# Mutating a nanobody against an I36 peptidase inhibitor

The target is a Streptomycetaceae protein from peptidase inhibitor family I36.

Target sequence: MHGFGYKRAAAAAAATAAGLLLGLAPTSASATSGPIAVDRGDSRCTTAGSLCVFETEWFTGRTALYRDVDTDCVTAPYGILANINMTDRPVTFYKNTDCTGPSTTEPAGNLHSWKSLGPMYSFHA

Starting nanobody, numbered sequentially along its chain: DVQLVESGGGLVHPGGSLRLSCAASGRTDRIVLMGWFRQAPGKDREFVAAIFWQFPLTYYADSVQGRFTISRDNDKNSVYLQMNSLKPEDTAVYYCAAADSYSSHTSPESYDYWGRGTQVTVSS

The two are predicted to dock like this:
């Protein structure tokens, strides 16, 4: 869809750095797929390539699944208090909705809940 | 908030089996991880086994791998430790523990709630 999330759209027209303005300025697209709302016990949350984020520190409540998480900032669908990072990259979670402010990084293949840190509202790989 | 009650300990000969149970009550909707620890006289409390409440993930100490099996019954808010091929070095007080968050399964400090323990004695 044309929110402004596609993989490299800006770069495709980047050959036009020769000063052409031929409709080549689509916004960059994130490769990140999601959120997909899933049940908290969804087996995809422990499957390679997936990131699942949970509304509670108990791995309960609303649960969202993402795939192909990249360096572009993702605004969380709710305050995140736990995650399962089965991607092959570290994922950094932020207190603000725009990948700014205090943060914590979840190593690839790991999981945590954040009892004292409170909820996180954005992330990127 | 969470109360844990162990049962099933006792005296058994080497090579025997015991099944420990731990019933949880109270705020069980917040349990993330359940585990078993043991403490022999003169030793530190050591990790035995753990199971996630909602995910198919289990962990075992090397010393019990292949002999002990942790399982759960979410409908009864219970976890079990089936202990087979028992050895004298398994003699200890066994404690059930629960955590309402996850950072580590092997550290006693990571568990928020503890049972009183049940004695297991393996003797000739």
């Amino acid at each position: 869809m044309h929110g402004f999330g596609y993989k490299r759209a800006a770069a495709a027209a980047a050959a036009t750095a020769a000063g052409l303005l031929l409709g080549l300025a689509p916004t960059s697209a994130s490769a990140t797929s999601g959120p997909i709302a899933v049940d908290r016990g969804d087996s995809r949350c422990t499957t390679a390539g997936s990131l699942c984020v949970f509304e509670t520190e108990w791995f309960t409540g609303r649960t969202a699944l993402y795939r192909d998480v990249d360096t572009d900032c993702v605004t969380a669908p709710y305050g995140i208090l736990a995650n399962i990072n089965m991607t092959d990259r570290p994922v950094t979670f932020y207190k603000n909705t725009d990948c700014t402010g205090p943060s914590t990084t979840e190593p690839a293949g790991n999981l945590h809940s954040w009892k004292s840190l409170g909820p996180m509202y954005s992330f990127h790989a | 908030d969470v109360q844990l009650v162990e049962s099933g300990g006792g005296l058994v000969h080497p090579g025997g089996s015991l099944r420990l149970s731990c019933a949880a009550s109270g705020r069980t909707d917040r349990i993330v991880l359940m585990g078993w620890f043991r403490q022999a006289p003169g030793k530190d409390r050591e990790f035995v086994a753990a199971i996630f409440w909602q995910f198919p993930l289990t962990y075992y100490a090397d010393s019990v791998q292949g002999r002990f099996t942790i399982s759960r019954d979410n409908d009864k808010n219970s976890v079990y430790l089936q202990m087979n091929s028992l050895k004298p070095e398994d003699t200890a007080v066994y404690y059930c523990a629960a955590a309402d968050s996850y950072s580590s399964h092997t550290s006693p400090e990571s568990y928020d709630y503890w049972g009183r323990g049940t004695q297991v004695t393996v003797s000739s």

The target's site combines the aromatic loop residues W58 and F59 with the hydrophobic strand residues F54, I84 and L111, along with the more polar R40, T46, S113 and K115. All structures and binding effects here are a model's computed estimates, plausible but unmeasured.

At the start, the binder's R30 and V32, in CDR1, rest against target W58. In CDR2, F55 sits among the hydrophobic residues and Q54 hydrogen-bonds to target R40. In CDR3, Y102 pairs its backbone with that of target S113, while D100 and D112 form salt bridges with target K115.

Each trial mutates the best design so far, the parent. Mutations carry forward only when the variant ranks higher.

## Trial 1: F55L

F55L ranks about level with the parent, which stays. Leucine keeps the phenylalanine's contacts with target F59 and I84 but loses T46 and F54, while binder P56 picks up T46. A smaller hydrophobic side chain seems adequate here.

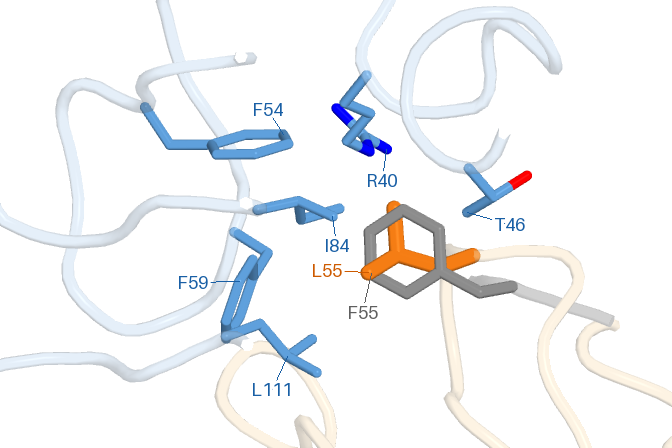
F55L near target T46, F54, F59 and I84, with the old side chain gray, the new one orange and target residues blue. Throughout, dashed lines are the polar contacts of just the one model drawn; the text counts only contacts that most of the models share.

## Trial 2: F55Y+S101R+Y102W

F55Y+S101R+Y102W ranks far lower, and the model cannot place it reliably. In the parent, S101 lies against target K115, so arginine could bring like charges together. The enlarged aromatics at 55 and 102 may also crowd their hydrophobic surroundings.

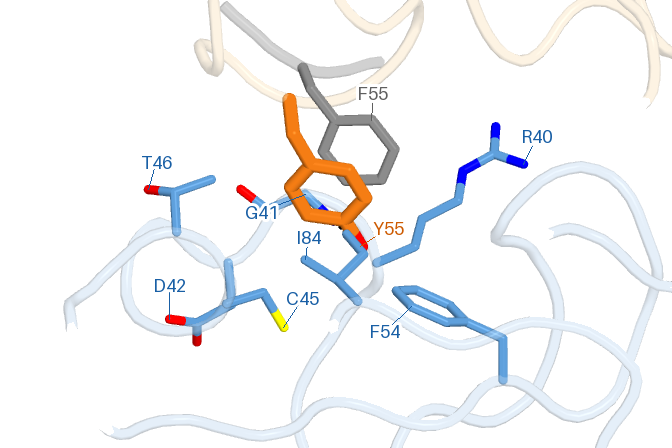
F55Y beside target R40, T46, F54 and I84.

## Trial 3: R30H+F52L+Q54Y+S103D

R30H+F52L+Q54Y+S103D outperforms the parent in silico and replaces it. H30 and L52 keep their predecessors' partners, target W58 and L111 respectively. Y54 gives up glutamine's hydrogen bond but still lies against target R40, whose flat, charged tip generally suits an aromatic ring. Where S103 only grazes target H112, D103 makes a backbone hydrogen bond to it. The credit cannot be assigned to any one mutation.

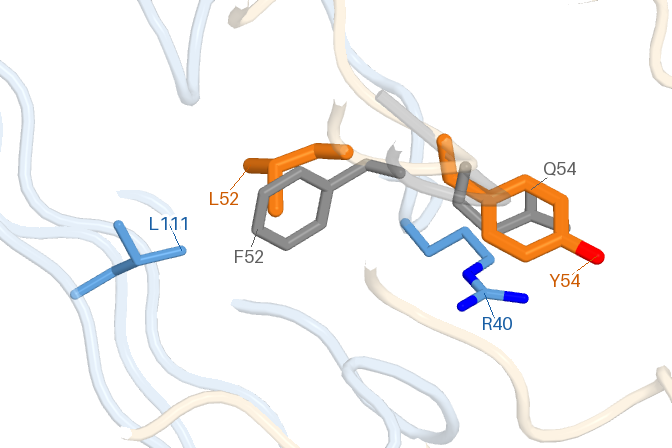
Q54Y and F52L with target R40 and L111.

## Trial 4: Y54P+F55W+S101T+D112P

The calculation strongly disfavors Y54P+F55W+S101T+D112P and yields no dependable complex. Proline removes the ring resting on target R40, and tryptophan must fit where F55 already meets target F54, F59 and I84. The prolines may also distort their loops.

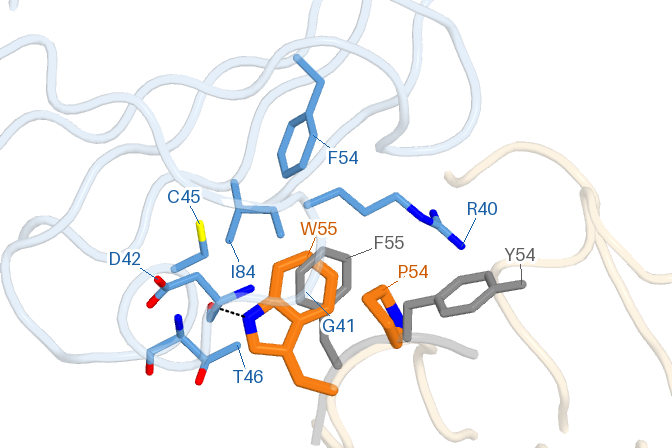
F55W and Y54P near target R40, T46, F54 and I84.

## Trial 5: S104G

S104G ranks higher and becomes the parent. Neither serine nor glycine touches the target steadily, and binder D103 trades its hydrogen bond to target H112 for simple contact. The contacts do not explain the gain, though glycine may let CDR3 bend more comfortably.

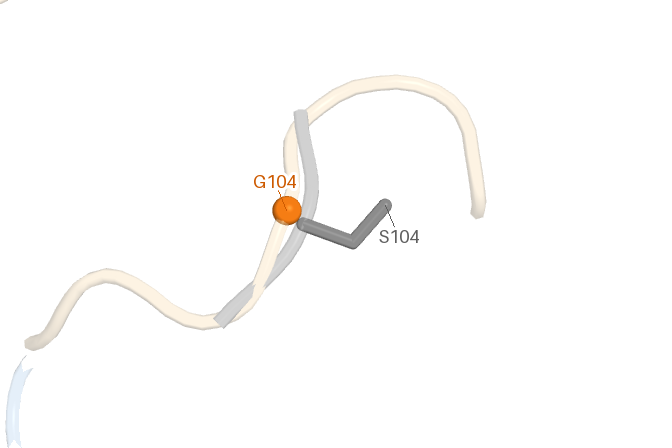
S104G, with no target residue near enough to draw.

## Trial 6: F55L+S101G+Y102G

F55L+S101G+Y102G underperforms badly in silico, with its placement left uncertain. F55L alone is neutral in the starting design, so suspicion falls on the glycines. They remove the ring covering target F59 and L111 and may loosen the backbone that pairs with target S113.

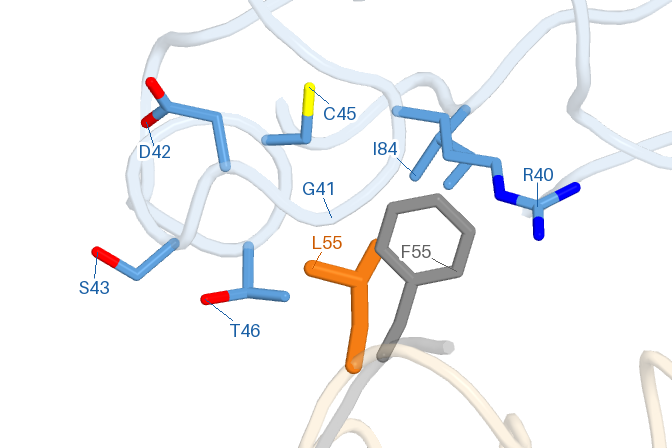
F55L near target R40, C45, T46 and I84.

## Trial 7: Y54W+P56A+D100Y+D112H

Y54W+P56A+D100Y+D112H ranks far below the parent, with no trustworthy geometry. In the parent, Y54 and P56 meet target R40 and T46, and D100 makes a backbone hydrogen bond to target W58. Besides changing these, the variant removes negative charge near target K115, a plausible cost.

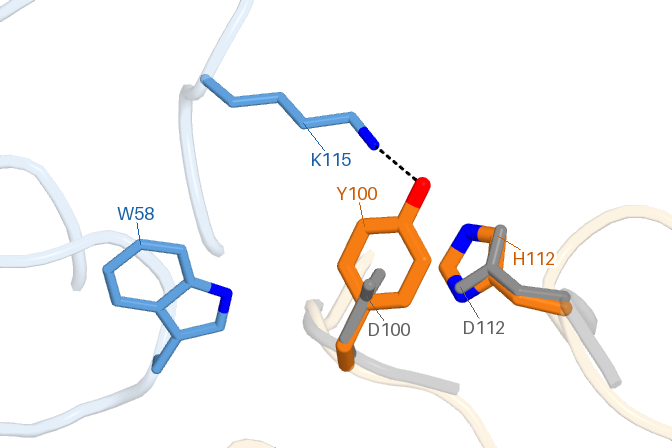
D100Y and D112H with target W58 and K115.

## Trial 8: L52M+Y54G+L57I+D103S

L52M+Y54G+L57I+D103S is heavily disfavored by the calculation, which settles on no clear arrangement. The parent's leucines touch target L111 and T46, and their replacements remain hydrophobic. D103S restores the original serine near target H112. Y54G is the most drastic change, leaving no side chain to cover target R40.

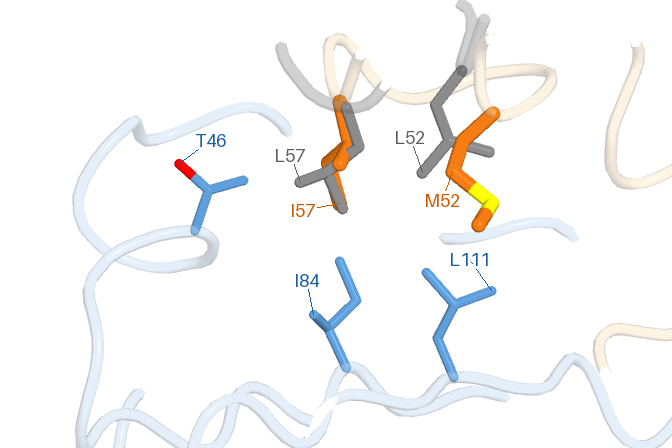
L57I and L52M with target T46, I84 and L111.

## Trial 9: H30R+Y54G+P56A

With H30R+Y54G+P56A, the design ranks much lower and cannot be docked convincingly. Arginine at 30 already contacts target W58 in the starting design, so the likelier trouble is in CDR2. That loop loses both the ring against target R40 and the stiff proline against target T46.

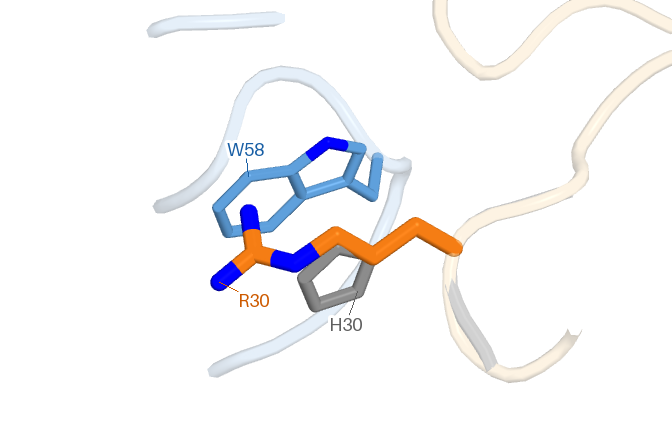
H30R beside target W58, with the variant laid onto the earlier design's pose.

## Trial 10: Y54Q+Y102T+D103N

Y54Q+Y102T+D103N underperforms by a wide margin in silico, and its interface is unresolved. It removes the rings facing target R40 and target F59 and L111, plus the charge beside target H112. Threonine is probably too short to replace Y102, though its effect is not isolated.

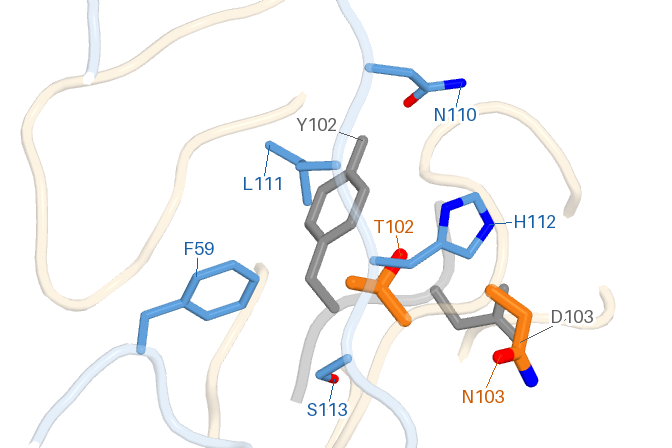
Y102T and D103N near target F59, L111, H112 and S113.

## Trial 11: H30N+Y59K+Y102F

H30N+Y59K+Y102F ranks far lower, leaving no reliable contacts to inspect. Asparagine removes the ring against target W58. Lysine adds charge where binder Y59 brushes the hydrophobic target L111. Phenylalanine drops only the hydroxyl from the ring on target F59 and L111. This trial cannot separate their effects.

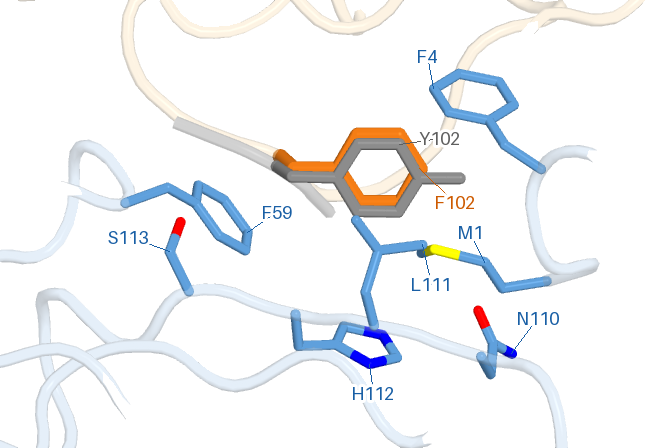
Y102F near target F59, L111, H112 and S113.

## Trial 12: V32A+Y102F+S107T

The calculation favors V32A+Y102F+S107T, making it the new parent. A32 still meets target W58 and F59, and position 107 still has no steady contact. F102 retains tyrosine's contacts with target F59 and L111 and its backbone hydrogen bonds to S113. The hydroxyl thus looks dispensable, and Y102F alone is unlikely to explain trial 11.

Elsewhere, H30 gains a backbone hydrogen bond to target W58, Y54 reaches target T60, and F55 exchanges target R40 for G41. P56 loses target T46, and D103 loses target H112. The smaller alanine may let CDR1 settle closer.

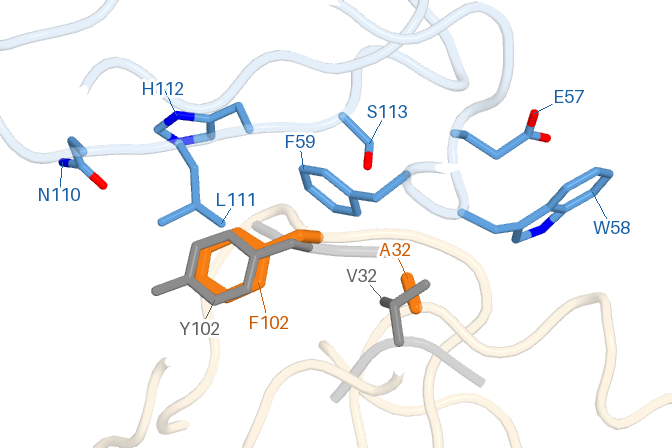
Y102F and V32A with target W58, F59, L111 and S113.

## Trial 13: T106I

T106I underperforms the parent in silico. Neither residue makes a lasting target contact, so the interface offers no explanation. Threonine's polarity may simply suit this part of CDR3 better.

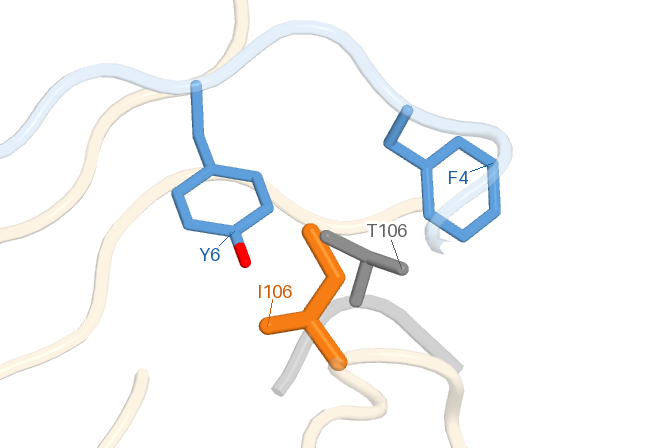
T106I near target F4 and Y6, with the old binder laid onto the new pose.

## Trial 14: A32V+Y54I+S101Y+H105R

A32V+Y54I+S101Y+H105R ranks much lower than the parent. I54 keeps target R40 but swaps T60 for target F54 and F59. Position 101 shifts from target E57 to K115, while 105 stays without a steady partner. V32 retains alanine's contacts, yet H30 loses its hydrogen bond to target W58, and D103 regains its bond to target H112. New hydrophobic contacts evidently do not guarantee a better rank.

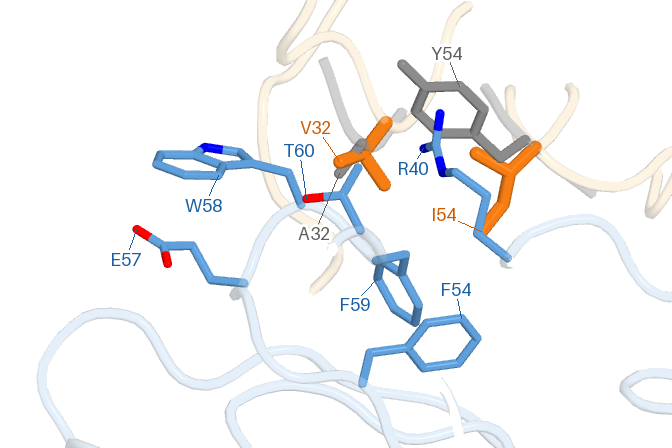
Y54I and A32V with target R40, F54, W58, F59 and T60.

## Trial 15: D29E+A32Y+L52N+L57F

D29E+A32Y+L52N+L57F is strongly disfavored, and no credible pose is computed. The parent's D29 only skims target W58, so the other changes look more consequential. Tyrosine may crowd target W58 and F59, asparagine is a polar match for greasy target L111, and phenylalanine adds bulk by target T46 and I84.

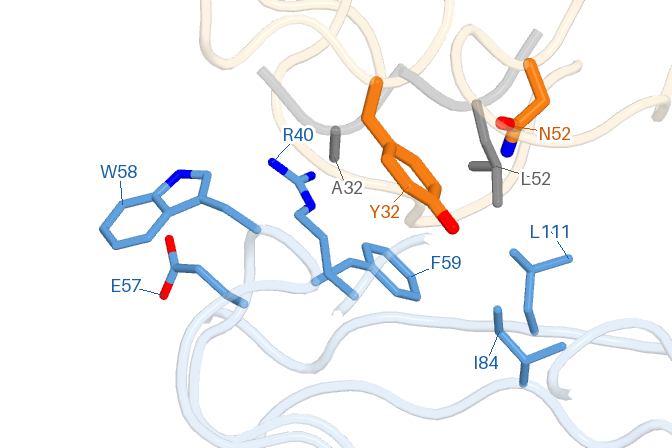
A32Y and L52N near target W58, F59, I84 and L111.

## Trial 16: A32V+L33V+Y54I+H105R

A32V+L33V+Y54I+H105R falls far below the parent in the ranking. I54 touches only target R40, F102 loses target F59, and positions 33 and 105 have no steady contact before or after. As in trial 14, H30's bond to target W58 disappears and D103's bond to target H112 returns. That points to the shared A32V, Y54I and H105R without singling one out.

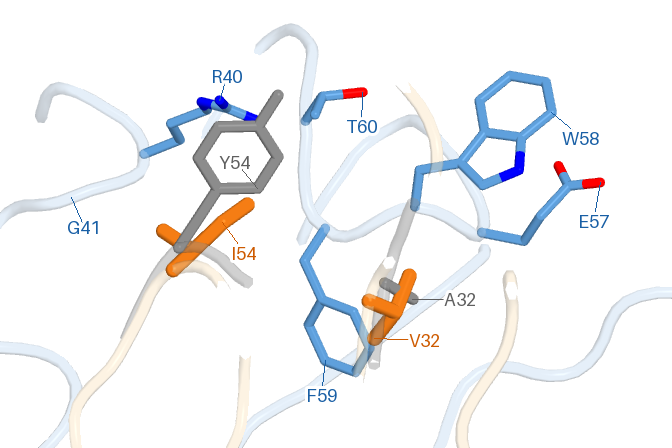
Y54I and A32V with target R40, W58, F59 and T60.

## The best design

The design from trial 12 ranks far higher than the start, with a moderately confident predicted interface. It carries R30H+V32A+F52L+Q54Y+Y102F+S103D+S104G+S107T.

Final sequence: DVQLVESGGGLVHPGGSLRLSCAASGRTDHIALMGWFRQAPGKDREFVAAILWYFPLTYYADSVQGRFTISRDNDKNSVYLQMNSLKPEDTAVYYCAAADSFDGHTTPESYDYWGRGTQVTVSS

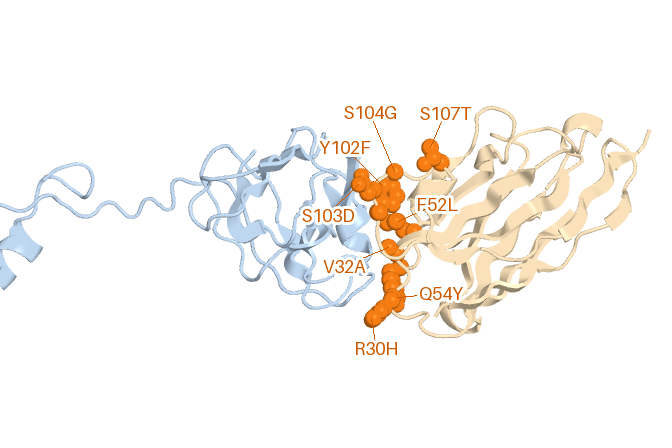
The final complex, with the target pale blue, the binder pale orange and side chains that differ from the start as orange spheres.

## What this target wants

The predictions favor a hydrophobic core around target F59. Binder F55 fills the patch formed with target T46, F54 and I84, although leucine does about as well in the starting design. Binder L52 and L57 extend that core to target L111 and I84. Position 102 suits phenylalanine or tyrosine, with its ring on target F59 and L111 and its backbone paired with target S113.

Around the core, the predictions favor tyrosine at binder position 54 against target R40, histidine at 30 and a small residue at 32 against target W58, and aspartate at 100 opposite target K115. Away from direct contact, single mutations support glycine over serine at 104 and threonine over isoleucine at 106.

What to avoid is less certain, because the evidence comes from combined mutations. The calculation disfavors variants that replace binder Y54, enlarge 32 or 55, put a small residue or tryptophan at 102, or remove the acids near target K115.